Student: The target is competence protein ComFB from Cyanobacteriota, with the sequence: MEPLIYRNAIEPIVAQEVERQLEKLSPKLVSYINPAQVIAYALNRLPTLYATSEEGWKKQQEKANTELAKEITTAVKWGLNVVLQDPFKSSTPLKLQEQTGDKYERRNTSDRRYNFREHL

The starting minibinder is: MRRMSRRERIAFLIRMLREMAREAKEFIRVLEEQIRTTEDPELAEILREVAEFFYEFVEELEELIRELERALRS

Here is the predicted structure of the unmutated complex.
Amino acid sequence: MEPLIYRNAIEPIVAQEVERQLEKLSPKLVSYINPAQVIAYALNRLPTLYATSEEGWKKQQEKANTELAKEITTAVKWGLNVVLQDPFKSSTPLKLQEQTGDKYERRNTSDRRYNFREHL
Amino acid sequence: MRRMSRRERIAFLIRMLREMAREAKEFIRVLEEQIRTTEDPELAEILREVAEFFYEFVEELEELIRELERALRS
Repeated sequence: MEPLIYRNAIEPIVAQEVERQLEKLSPKLVSYINPAQVIAYALNRLPTLYATSEEGWKKQQEKANTELAKEITTAVKWGLNVVLQDPFKSSTPLKLQEQTGDKYERRNTSDRRYNFREHL
Repeated sequence: MRRMSRRERIAFLIRMLREMAREAKEFIRVLEEQIRTTEDPELAEILREVAEFFYEFVEELEELIRELERALRS
């Protein structure tokens, strides 16, 4: 049985925006942030733009880059706010599967995430 | 089911943003206390950067609230 292929075209744009905002922070602070958590938070607050064709993918990405640019920037910044307050330092990461539509590559993120709420 | 009017949606969003800003301001106060009391200077530097992030976040939320409040008056 051939796999069904469908992807949310906004995901790589959100991942790029997360990387862009993390680059503004010191490397020391970034080492405490799991970017997958920021990406997931932002995606859950943004519309889904699924596509099944190359033409649909490009159209949906153009929509995201033109019509949703401010919403994406805001959702990522709010995700950073949540993650920096997030008490879930020891959560188990999802496992990569061969047939998932997207891969997340680790970019030297640290497991030494600091939970600022735990010092209250 | 009745759909919310534009004015009702704006008012709800303002309420949500005010709550987010209040929570962020409280978190800033916690960070500032930890900065004052910690004996670890490396931690204090990280906490200061986090506090700066939240100061900017609060300012952005308050600006958006002001924009939405103007929209209700028009």

Tutor: Every structure and every effect on binding here is inferred by computation, and none has been measured.

Student: What does the first round, F27->M/F53->R, do to the binder?

Tutor: It is about as good a predicted binder as the start, which remains the parent. In a different pose, position 27 in helix 1 leaves the target's Q85 and F116 for L29 and Y32. F53 in helix 2 lies against target K77, L80, N81 and L84, whereas arginine only grazes Q85. The contacts don't explain the tie.

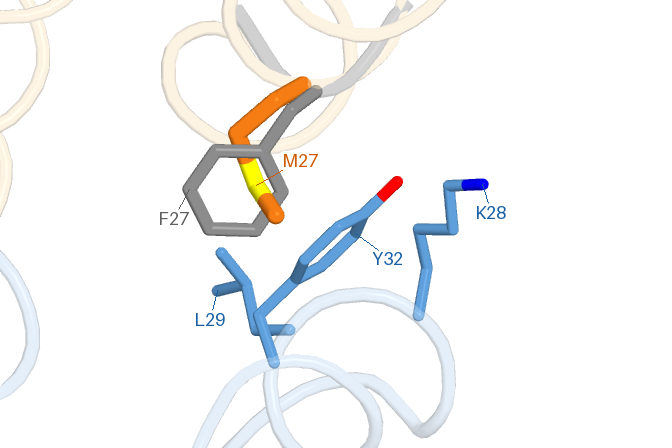
F27->M near target K28, L29 and Y32, with the old binder laid onto the new pose, the old side chain gray, the new one orange and target residues blue. Only one of the repeated predictions is pictured each time, with dashes for its possible hydrogen bonds; some don't hold up in repeat predictions, and the text doesn't count them.

Student: And F27->Q by itself?

Tutor: That is a poorer predicted binder, with no reliable pose. In this parent, the ring's packing against target Q85 and F116 may be hard for a polar amide to replace.

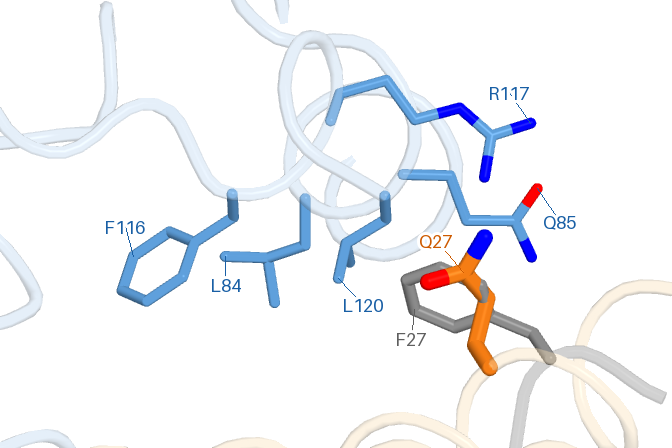
F27->Q beside target L84, Q85, F116 and R117.

Student: How about F27->L/L31->R?

Tutor: Again the result is a poorer predicted binder that cannot be placed confidently. Both original helix 1 residues touch the target's F116, so shrinking one and charging the other plausibly disrupts a hydrophobic contact.

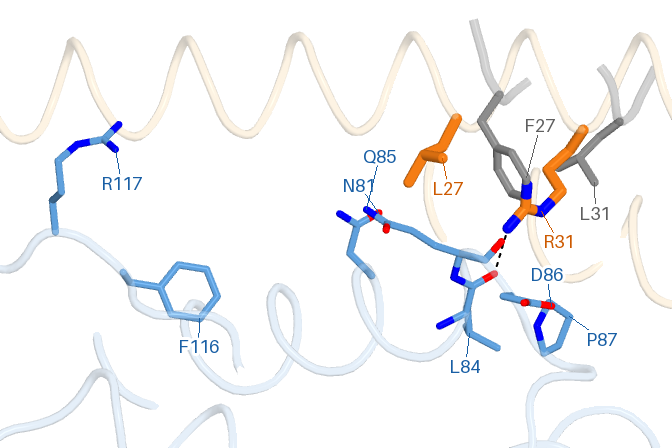
F27->L/L31->R near target L84, Q85 and F116.

Student: What comes of F12->A/F54->V?

Tutor: This is a better predicted binder and becomes the parent. Position 12 in helix 1 has no lasting contact either way. F54 in helix 2 rests on target N81, L84 and Q85, while valine just brushes N81 and Q85. Binder M16 gains target W78 and binder F53 gains L25, though F53 loses K77 and binder L61 loses W78. Less bulk may let the helices settle differently, but neither swap is isolated.

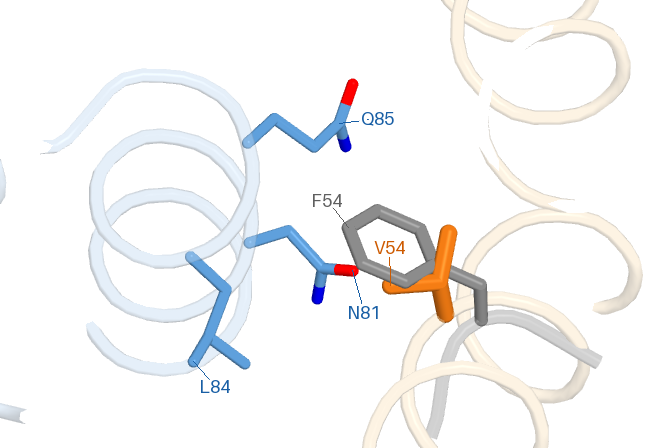
F54->V beside target N81, L84 and Q85.

Student: Next, F27->L/Q34->N/L47->S?

Tutor: It is a much poorer predicted binder, without a trustworthy pose. In the parent, F27 covers target Q85, F116 and R117, Q34 in helix 1 hydrogen-bonds to target Y114, and L47 in helix 2 meets F116. Each replacement is smaller and may fall short of its partners.

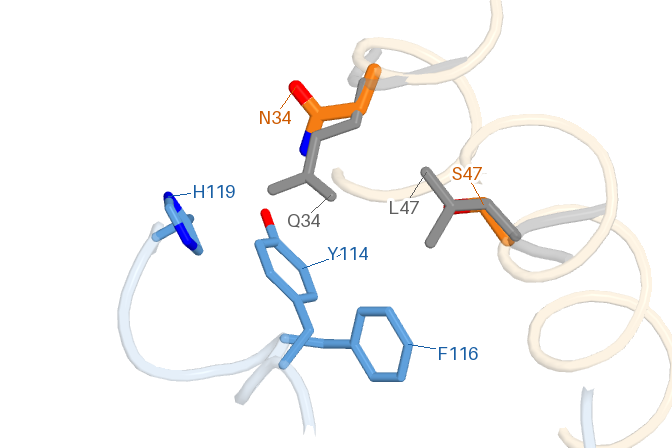
Q34->N/L47->S near target Y114, F116 and H119, with the variant laid onto the earlier pose.

Student: What about F57->L?

Tutor: That swap alone yields a better predicted binder, so it is kept. The pose changes, and leucine in helix 2 retains the ring's contacts with target W78 and N81 while adding K77. A smaller, more flexible hydrophobic group probably fits this stretch of target helix better.

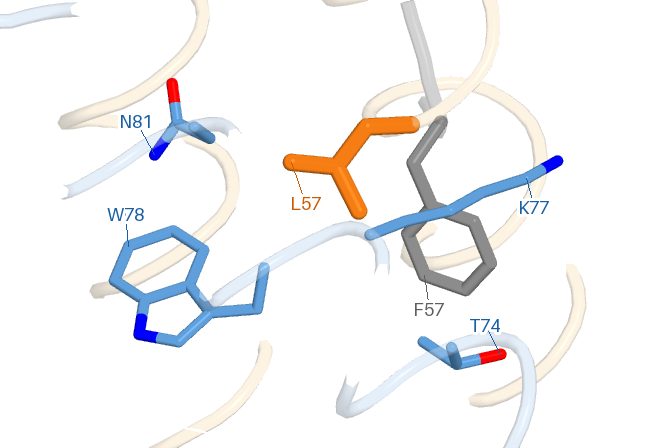
F57->L among target T74, K77, W78 and N81.

Student: And R9->Q/F27->L on that parent?

Tutor: The variant is a far poorer predicted binder, and its placement is uncertain. R9 in helix 1 lies against target E118, where positive charge may help, and F27 against Q85. Every design with L27 has fared badly, though always alongside other swaps.

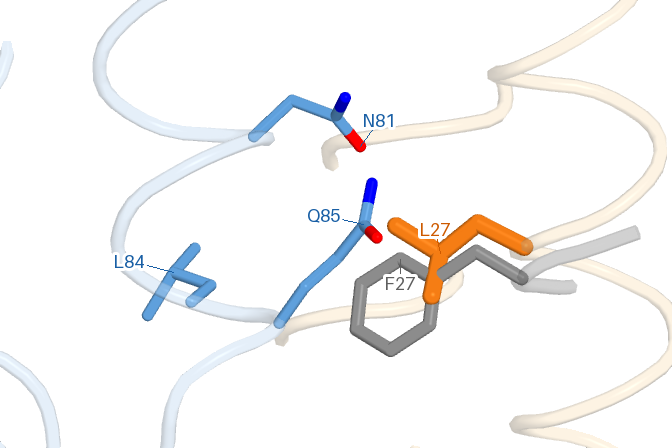
F27->L near target N81, L84 and Q85.

Student: How does L13->I/E49->M fare?

Tutor: It too is a much poorer predicted binder. E49 in helix 2 hydrogen-bonds to target S26, including its backbone, and touches L29. Methionine merely rests on S26, and the lost bonds probably matter. In helix 1, I13 gives up leucine's faint contact with target Y114, N115 and F116. The pose shifts, parting binder M16 from Y114 and binder L64 from target K70.

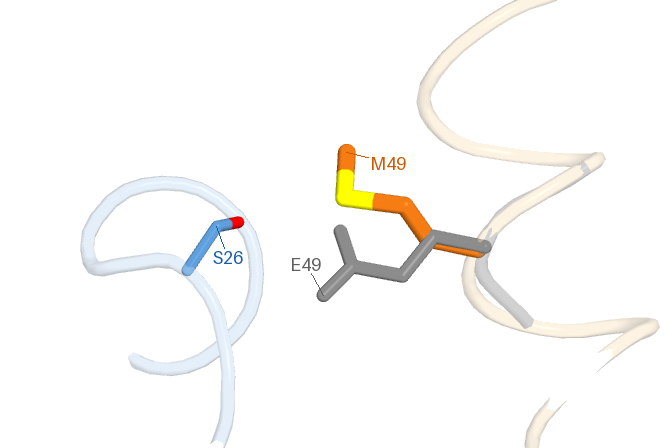
E49->M beside target S26, with the old binder laid onto the new pose.

Student: What happens with L57->A/L61->F?

Tutor: We get a poorer predicted binder. Further along helix 2, F61 reaches target T74, K77 and W78, where leucine only skimmed T74. But A57 holds just K77, losing W78 and N81, and binder F53 slips off K77 as the pose moves. Bulk at 61 apparently cannot stand in for leucine at 57.

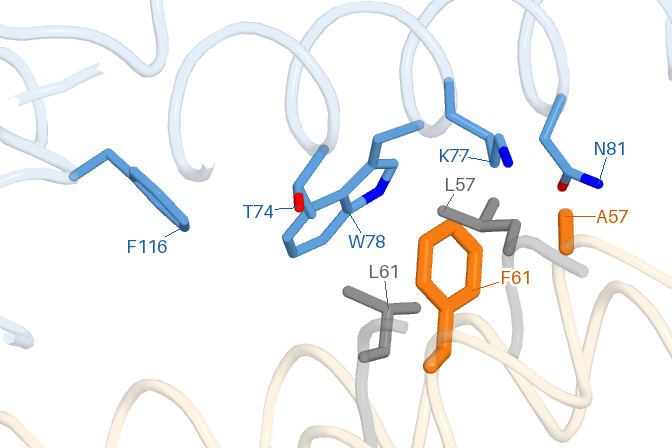
L57->A/L61->F near target T74, K77, W78 and N81.

Student: And A12->V/E23->L/I46->K?

Tutor: That makes a poorer predicted binder, in a different pose. Position 12 still lacks a steady partner, and 23 in helix 1 trades a light touch on target W78 for one on F88. In helix 2, I46 packs against target K28, but lysine finds no stable contact, perhaps because like charges repel.

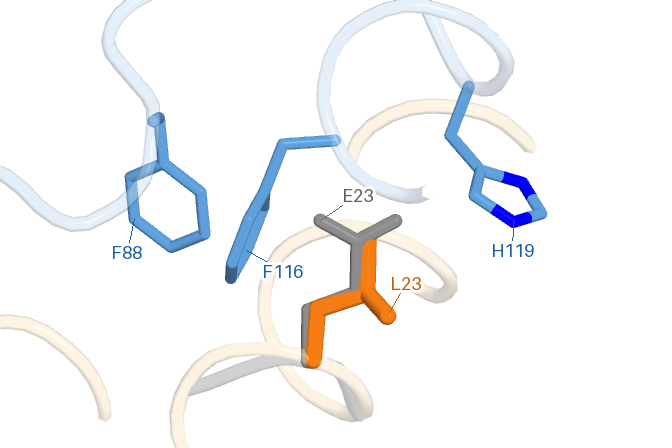
E23->L near target F88, F116 and H119, with the old binder laid onto the new pose.

Student: What does F27->Q/L47->Y give?

Tutor: A better predicted binder, and our new parent. Q27 keeps the ring's contact with target Q85 and adds a hydrogen bond to N81, while position 47 has no regular partner before or after. The pose shifts, bringing binder M16 onto target F116 and H119 and binder E23 onto W78, as binder L64 leaves K70 and T74. Q27 hurt the starting design, so its value seems to depend on the surrounding residues, possibly including Y47.

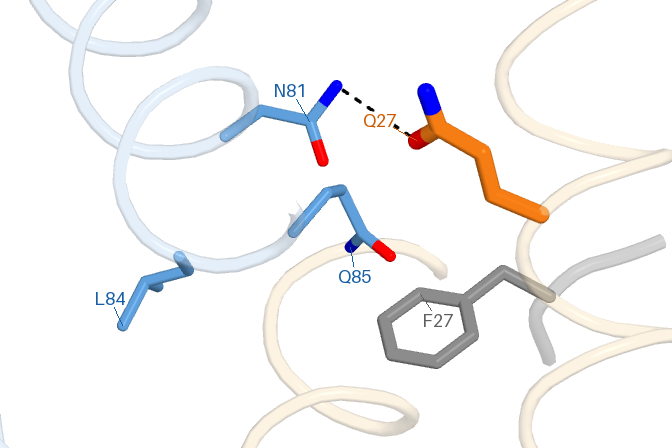
F27->Q beside target N81, L84 and Q85.

Student: Then A24->L/V54->K?

Tutor: This one is a poorer predicted binder. K54 hydrogen-bonds to target N81, which valine hardly reached, and position 24 in helix 1 stays on W78. However, the pose moves: binder E49 gains packing on target S26, but binder L13 loses F116 and H119, and binder M16 loses Y114. The larger L24 may push helix 1 away.

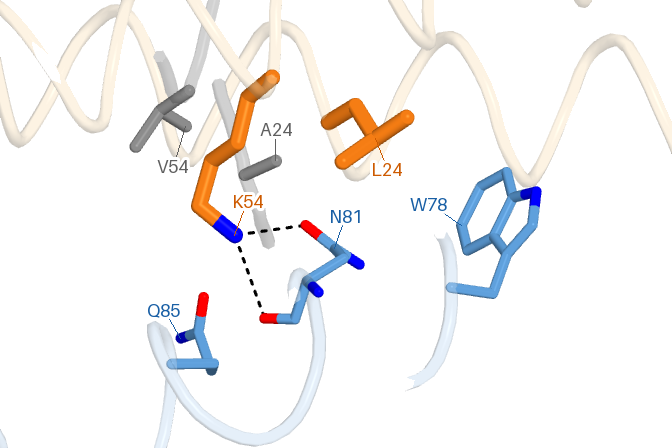
A24->L/V54->K near target W78, N81 and Q85.

Student: How about L13->K/I46->L?

Tutor: The pair also gives a poorer predicted binder. L46 adds target L29 to isoleucine's K28 and Y32, and binder Y47 finds F116. Yet K13 abandons target F116 and H119 for a glancing contact with E71, and binder M16 loses Y114, F116 and H119 in the shifted pose. That aromatic patch probably prefers a hydrophobic partner to a charge.

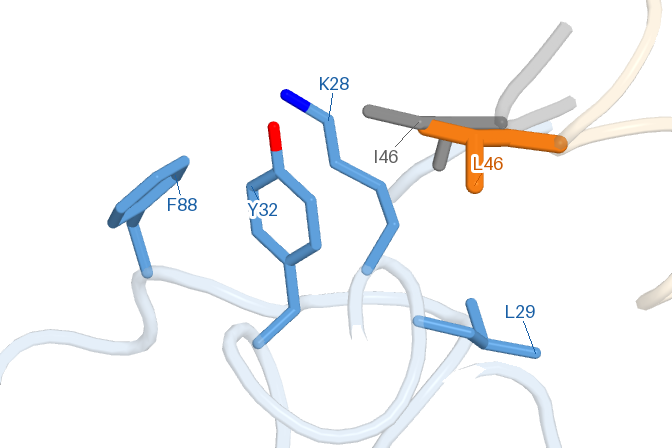
I46->L among target K28, L29, Y32 and F88.

Student: What about L43->K/V50->I/V54->K?

Tutor: Together these helix 2 swaps make a better predicted binder, and all are carried forward. K43 lies against target F88, where leucine had no steady contact. I50 extends valine's packing on target L29 to L84 and P87, and K54 hydrogen-bonds to N81 and Q85. Binder E19 gains target Y114 and binder I46 gains L29, while binder F53 loses L25. Fuller packing and matched polar groups may both help, but the credit cannot be divided.

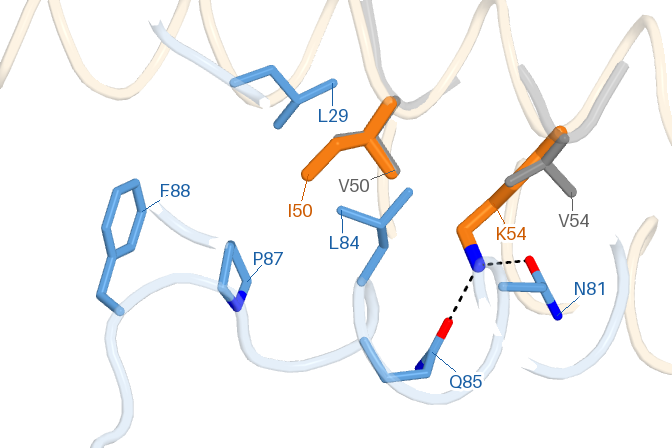
V50->I/V54->K near target L29, N81, L84, Q85 and P87.

Student: And E60->D/E67->L?

Tutor: It is neither a better nor a poorer predicted binder, so the parent stays. In helix 2, D60 preserves the salt bridge to target K77 but not glutamate's packing. L67 gives up the bridge to target K70 and scarcely touches it, suggesting that bridge is dispensable.

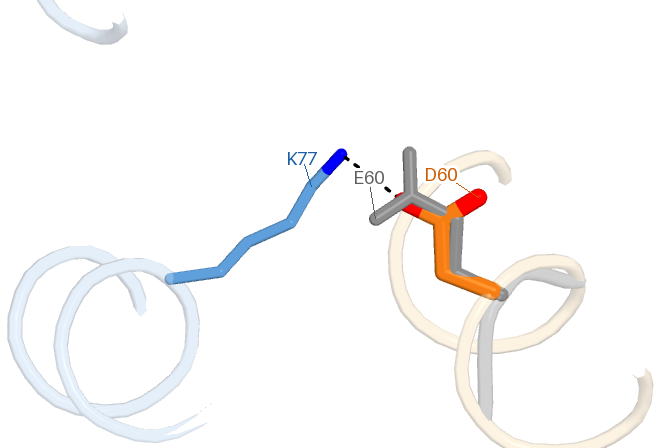
E60->D beside target K77.

Student: What follows from K54->S/E67->W?

Tutor: A far poorer predicted binder. Short S54 still bonds to target N81 but not Q85, and W67 loses target K70 altogether. Binder L13 and M16 also lose contacts in the target's Y114, F116 and H119 patch. Since the K70 bridge seemed expendable, serine's short reach or tryptophan's bulk is the likelier cause.

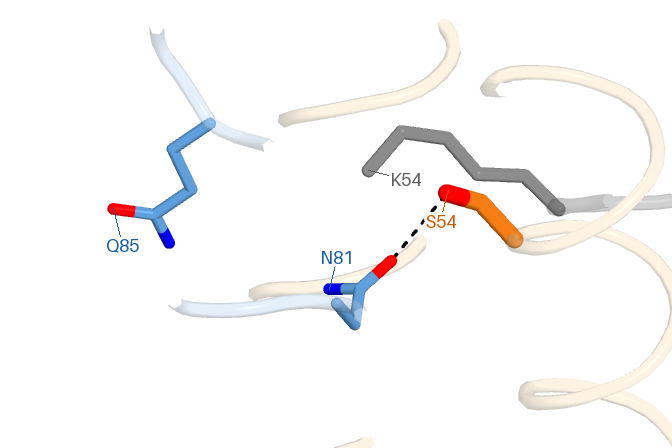
K54->S beside target N81 and Q85.

Student: How does F53->Y/L64->M do?

Tutor: It is a much poorer predicted binder. Y53 keeps target L80 and L84 and adds L25, but loses K77 and N81. M64 in helix 2 grazes target T74 and K77 instead of K70 and T74. As the pose shifts, binder R9 bonds to target E67 and E71 and binder M16 reaches T74, but binder L13 and M16 lose aromatic contacts. The added hydroxyl may sit badly among the leucines.

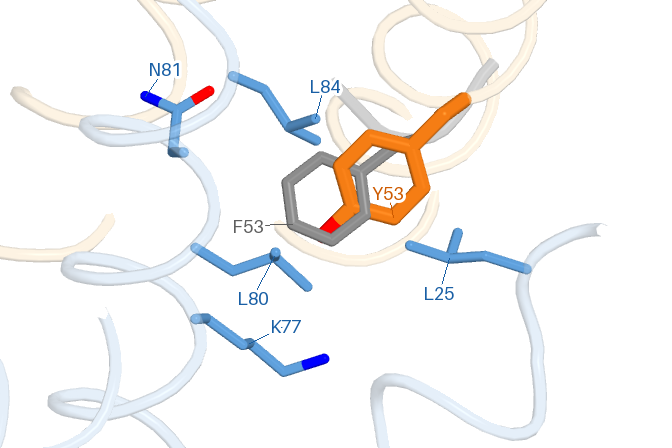
F53->Y among target L25, K77, L80, N81 and L84.

Student: And L13->V/I46->S/E67->D?

Tutor: That is a far poorer predicted binder too. None of the shorter side chains holds a contact: 13 loses target F116 and H119, 46 loses K28, L29, Y32 and F88, and 67 loses K70. Binder E19 also leaves target Y114, and binder K54 loses its bond to Q85. The lost hydrophobic packing probably costs most.

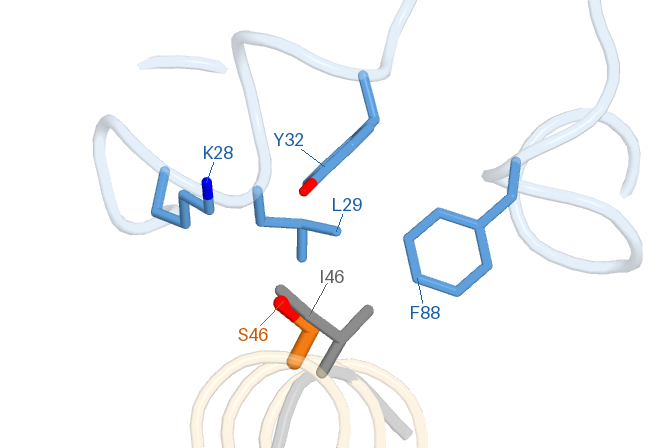
I46->S near target K28, L29, Y32 and F88.

Student: What about R9->N/A12->S/E19->W?

Tutor: These helix 1 swaps produce a poorer predicted binder. N9 loses a slight contact with target H119 and L120, S12 loses one with H119, and W19 lies on target W78 instead of Y114. Binder E42 and K54 gain hydrogen bonds to target Y32 and the N81 backbone, which apparently do not offset binder L13 losing F116 and H119 and binder M16 losing Y114.

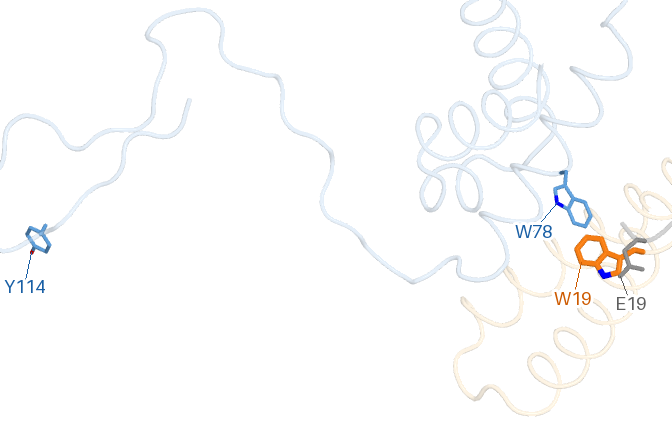
E19->W near target W78 and Y114.

Student: Which design is best overall?

Tutor: The one carrying F12->A/F27->Q/L43->K/L47->Y/V50->I/F54->K/F57->L. It is a far better predicted binder than the start, with a confidently modelled interface.

Its sequence is: MRRMSRRERIAALIRMLREMAREAKEQIRVLEEQIRTTEDPEKAEIYREIAEFKYELVEELEELIRELERALRS

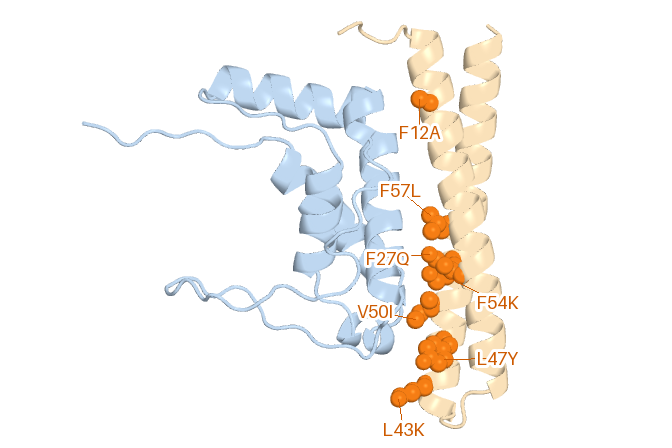
The whole final complex, with the target pale blue, the binder pale orange and side chains that differ from the start as orange spheres.

Student: So what does this target want from a binder?

Tutor: The predictions favor hydrophobic packing from both helices. In helix 1, binder L13 and M16 cover the target's patch of Y114, F116 and H119, while M20 and a small A24 meet W78. In helix 2, binder I46 and I50 lie around target L29, F53 sits against L80 and L84, and L57 suits K77, W78 and N81 better than a ring.

They also favor polar partners that can reach: binder Q27 and K54 at target N81 and Q85, E49 at S26, E23 at R113 and Y114, and an acid at 60 for K77.

They argue against charged or smaller residues at binder positions 13 and 46, losing the hydrogen bonds at 49, serine at 54, tyrosine at 53 and alanine at 57, though each comes from combined swaps. Above all, avoid pulling helix 1 off the aromatic patch, since new contacts elsewhere repeatedly fail to make up for it in the predictions.